Interviewer: The target is an NAD(P)H-hydrate dehydratase from Oceanospirillaceae: MESVAELKPLIFKADVVVIGPGLGKNAWAEQMLREVLTQHKKVVLDADALNLMVEKNLLNPGDAEDWIFTPHPGEASRILDKTIPDLLEDRFQTVLELQSKCGGTVILKGAGSLSTGGSTISLCDKGNPGMAVGGMGDVLSGICGAFMCQGLSAEVAAKMAVYVHAAAADEITAVQGEIGLIPSDLCKVLPRVINKRNE

The starting design is an 88-residue minibinder: GKRIAFDDLSKEDQDLLFDLMEDNSDDMREELKKRKGYGSSGEALKTIFEVMKLVWEKIYDQIDDDNKDLKKFVQQLIDGTEELIKQF

Where do they meet?

Designer: The binder's three helices cover a largely helical, nonpolar target surface including Ala146, Phe147, Met160, Tyr163 and Val164. All structures and outcomes here are computed, not measured. Each trial is compared with the template, the best design so far. Mutations always refer to the binder.

Interviewer: What does Q87M do? Gln87, in helix 3, has no lasting target contact.

Designer: Predicted binding is essentially unchanged. Methionine only grazes the target's Ile11, and binder Arg3 loses its hydrogen bond to the backbone of target Gln150. The template stays.

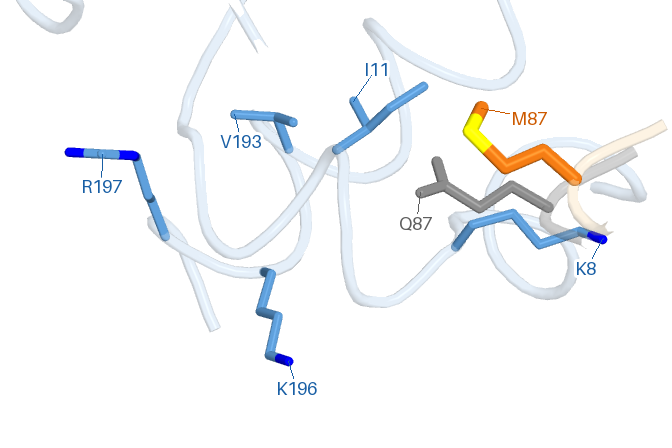
Q87M near target Ile11, with the old side chain gray, the new one orange and target residues blue. These views use one predicted model apiece and draw its polar contacts as dashes; a bond that most other predictions lack is treated as absent in the text.

Interviewer: And L17Y? Leu17, in helix 1, rests against target Met160.

Designer: It is predicted to impair binding. Tyrosine keeps that contact, but binder Met21 loses its own with Met160, perhaps crowded by the ring.

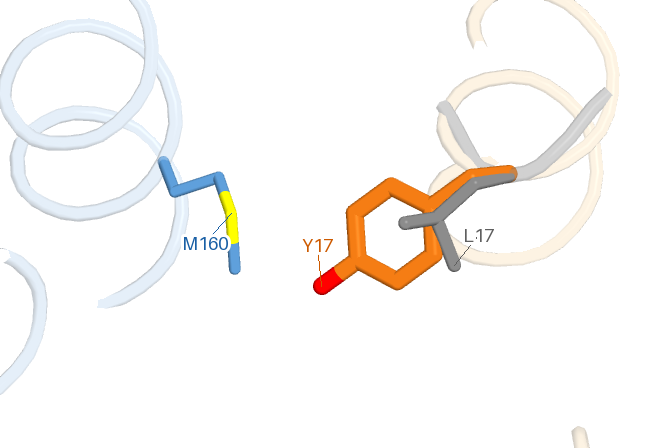
L17Y beside target Met160.

Interviewer: Next is Y38W, at a loop residue touching target Val175.

Designer: This is computed to be favorable and becomes the template. Tryptophan lies against the target's Ala168 and Glu171, and binder Leu32 gains target Ala167, although two contacts elsewhere lapse. The broader ring probably covers this helix better.

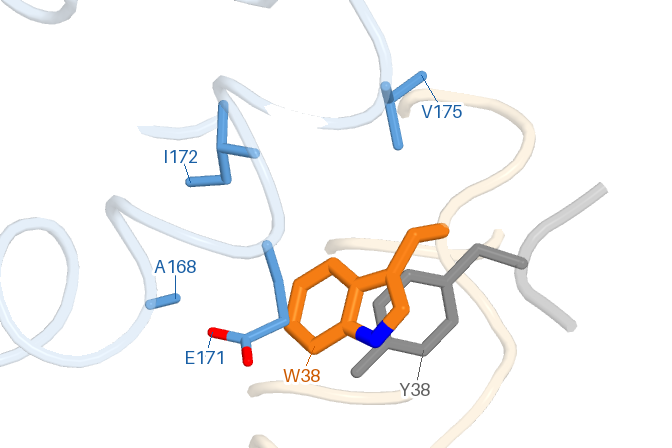
Y38W with target Ala168, Glu171, Ile172 and Val175.

Interviewer: What about K33R? Lys33, in helix 1, brushes target Glu171.

Designer: The model sees no real difference, so it is not kept. Arginine makes fuller contact with Glu171 but offers the same charge.

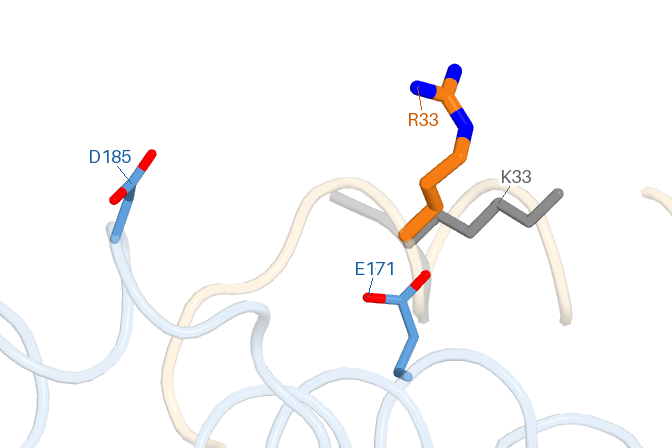
K33R with target Glu171 and Asp185.

Interviewer: In helix 2, Leu45 sits against target Val139 and Gly142. How does L45Q fare?

Designer: That design is less likely to bind, by the model. Glutamine only skims the target's Asp138 and Gly142. A polar amide presumably suits this nonpolar patch poorly.

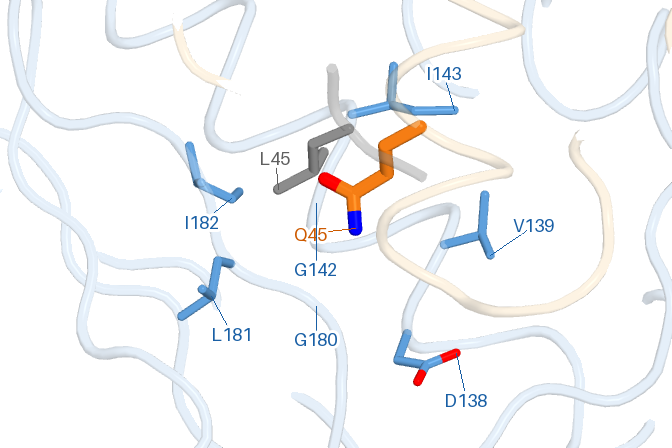
L45Q near target Asp138, Val139 and Gly142.

Interviewer: Now L17Y on the Trp38 template, where Leu17 still touches target Met160?

Designer: It is computed to be unfavorable here too. Tyrosine holds Met160 while binder Met21 again loses it, and binder Leu84 loses target Ala146. The repeat supports the crowding explanation.

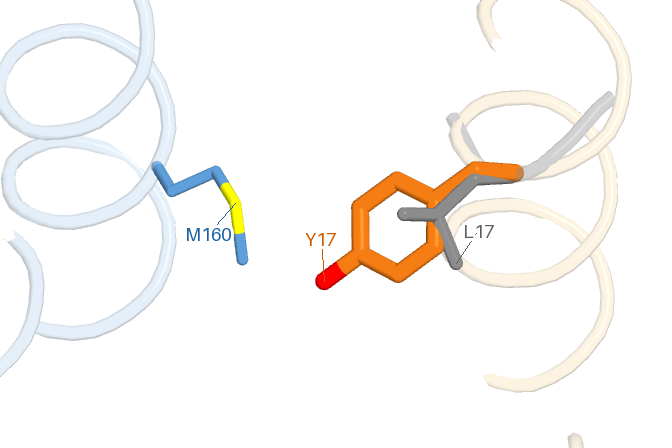
L17Y and target Met160.

Interviewer: Take M21R with W56V. Met21 in helix 1 contacts target Met160, and Trp56 in helix 2 contacts target Phe147.

Designer: Together they are predicted to impair binding severely. Arginine meets the target's Tyr163 and hydrogen-bonds to its Lys159 backbone, while valine makes no lasting contact. Lost nonpolar coverage is the likely cost, but neither mutation can be blamed alone.

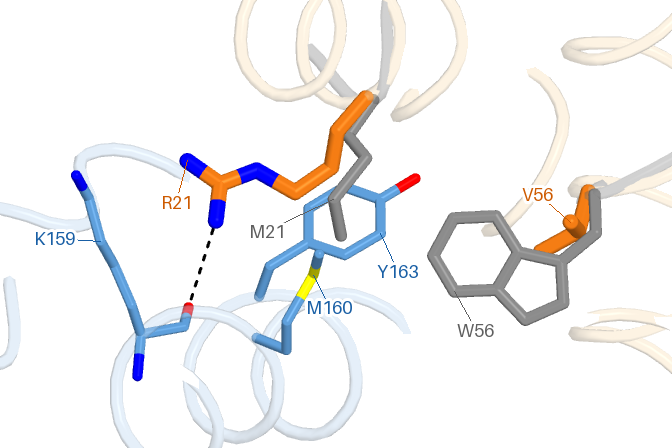
M21R and W56V with target Lys159, Met160 and Tyr163.

Interviewer: And E22D with L77T? Glu22 in helix 1 lightly touches target Lys126 and Tyr163, and Leu77 in helix 3 grazes target Gln150.

Designer: By the model, this design is far less likely to bind. Aspartate rests on Tyr163, threonine still grazes Gln150, and binder Leu32 trades target Ala167 for Glu171. These contacts hardly explain the drop. Both replacements are poorer helix formers, which may matter.

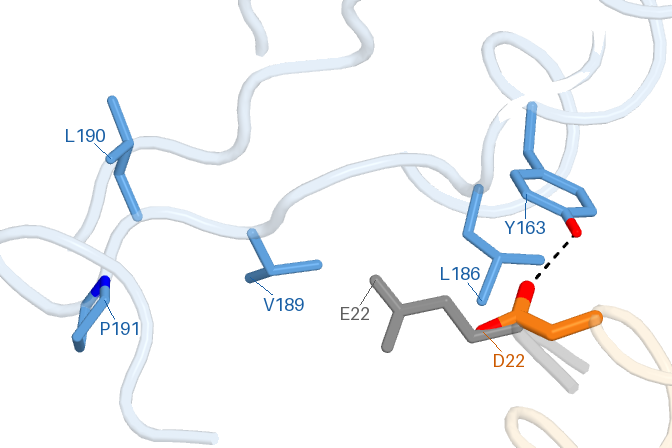
E22D with target Tyr163, Leu186 and Val189.

Interviewer: S41A changes a helix 2 serine that hydrogen-bonds to target Asp138.

Designer: It is computed to be about neutral, and the template stays. Alanine makes light contacts, including the target's Val139 and Ile182. The serine's bond disappears, as does one from binder Thr81 to target Gln150, so neither seems essential here.

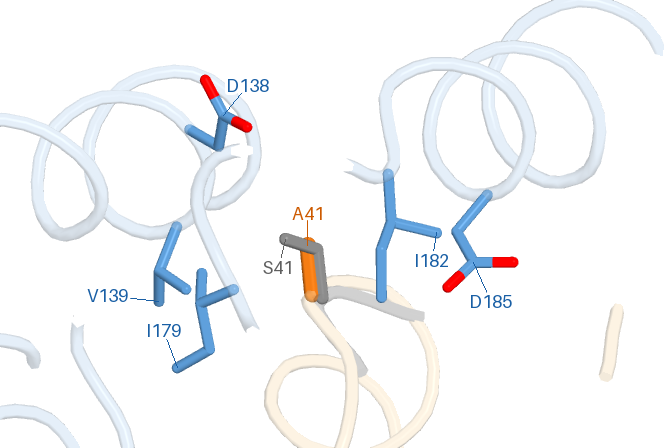
S41A among target Asp138, Val139, Ile179, Ile182 and Asp185.

Interviewer: Phe6, in a loop, lies against target Leu152 and Val156. What happens with F6Y?

Designer: Predicted binding hardly moves, so Phe6 remains. Tyrosine keeps Val156 and gives up Leu152.

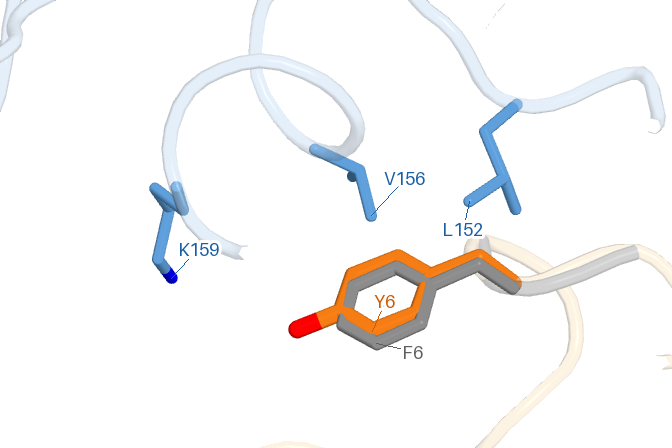
F6Y with target Leu152, Val156 and Lys159.

Interviewer: And F6L, replacing that same phenylalanine?

Designer: This one is computed to be unfavorable. Leucine also keeps only Val156, so losing Leu152 cannot by itself explain the result. The position may prefer an aromatic ring's size or flatness.

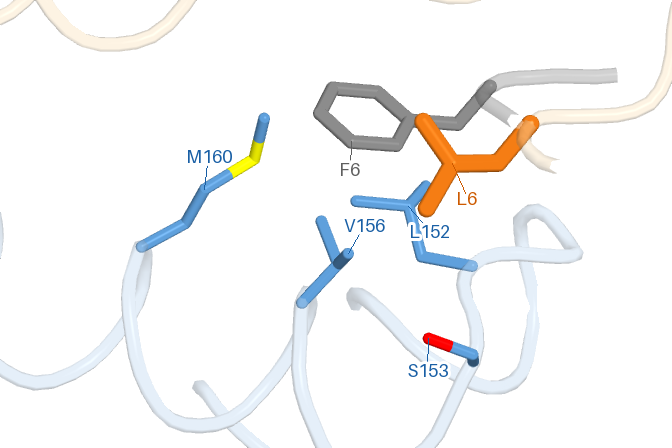
F6L with target Leu152, Val156 and Met160.

Interviewer: What of F73Y with T81I, both in helix 3? Phe73 contacts target Leu152, and Thr81 hydrogen-bonds to target Gln150.

Designer: The pair is predicted to impair binding greatly. Both contacts become glancing, and isoleucine cannot supply the hydrogen bond. That bond also vanished with S41A at no apparent cost, so its loss is probably not the whole story. The two mutations' effects cannot be separated.

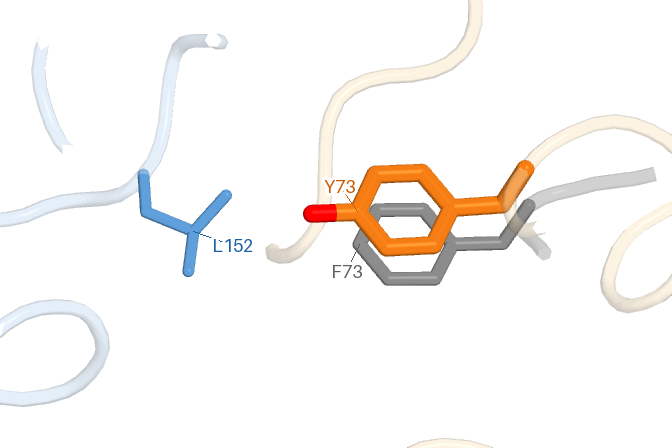
F73Y beside target Leu152.

Interviewer: Also in helix 3, Leu84 rests on target Ala146. How about L84N?

Designer: The design is more likely to bind, by the model, and becomes the template. Asparagine keeps Ala146 and hydrogen-bonds to the target's Gln150. The pose shifts: binder Leu45 and Phe49 gain target Ile143, Phe49 also gains Phe147, and binder Leu17 leaves Met160. The amide pairing and the reseated helix 2 may both contribute.

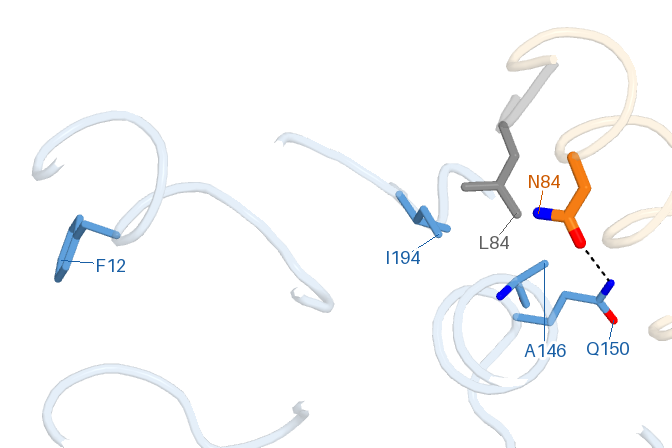
L84N with target Ala146 and Gln150.

Interviewer: So Phe49 now touches target Ile143, Ala146 and Phe147. What does F49L do?

Designer: It is predicted to impair binding. Leucine only brushes Ala146, the pose shifts, and binder Trp56 loses target Met160. The smaller side chain seems unable to span the patch.

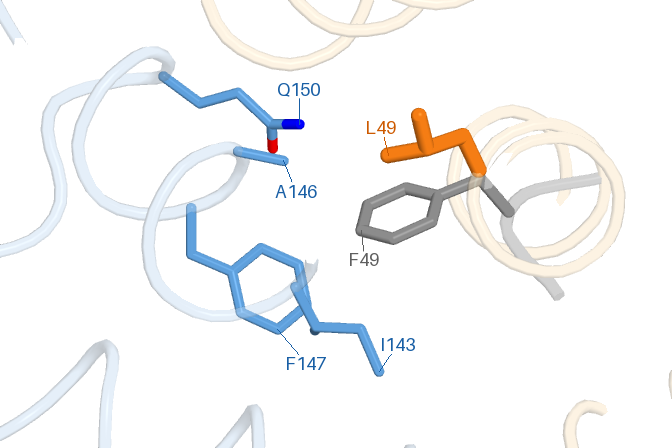
F49L with target Ile143, Ala146 and Phe147.

Interviewer: And S25I with K36P? Neither Ser25 in helix 1 nor Lys36 in the following loop has a lasting target contact.

Designer: The combination is computed to be favorable and is kept. Isoleucine settles against the target's Lys126 and Ala167, while proline stays off the target. Binder Arg29 gains a hydrogen bond to the Lys126 backbone and Glu22 gains target Tyr163, though binder Met28 and Leu32 each lose a contact. Isoleucine may fill a gap and proline may stiffen the loop, but neither is tested alone.

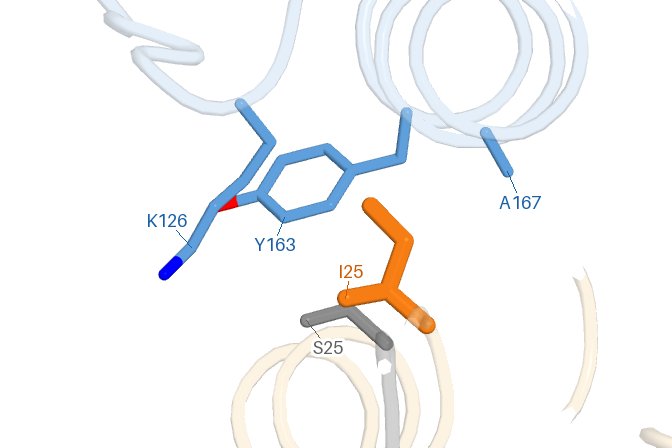
S25I with target Lys126, Tyr163 and Ala167.

Interviewer: Which design comes out best overall?

Designer: The one carrying Y38W, L84N, S25I and K36P. It is far more likely to bind than the start, by the model, with a confidently predicted interface: GKRIAFDDLSKEDQDLLFDLMEDNIDDMREELKKRPGWGSSGEALKTIFEVMKLVWEKIYDQIDDDNKDLKKFVQQLIDGTEENIKQF

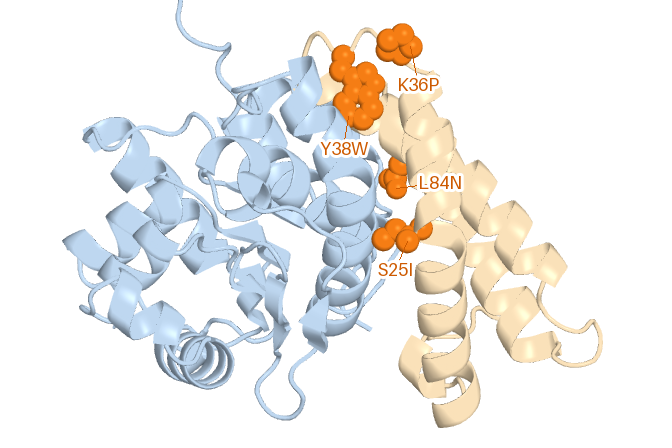
The final complex, target pale blue and binder pale orange, with side chains that differ from the start as orange spheres.

Interviewer: What does this target want from a binder?

Designer: The predictions favor a nonpolar center: binder Leu45 over the target's Val139, Gly142 and Ile143, Phe49 over its Ala146, and an aromatic residue at binder position 6 by its Val156. Around that, they favor binder Trp38 near target Glu171 and Asn84 bonded to target Gln150. Binder Ile25 by target Lys126 and Ala167 is supported only together with Pro36.

They disfavor tyrosine at binder position 17, glutamine at 45, and leucine at 6 or 49. Binder Met21, Glu22, Trp56, Phe73, Leu77 and Thr81 look worth keeping, though that evidence comes only from paired mutations.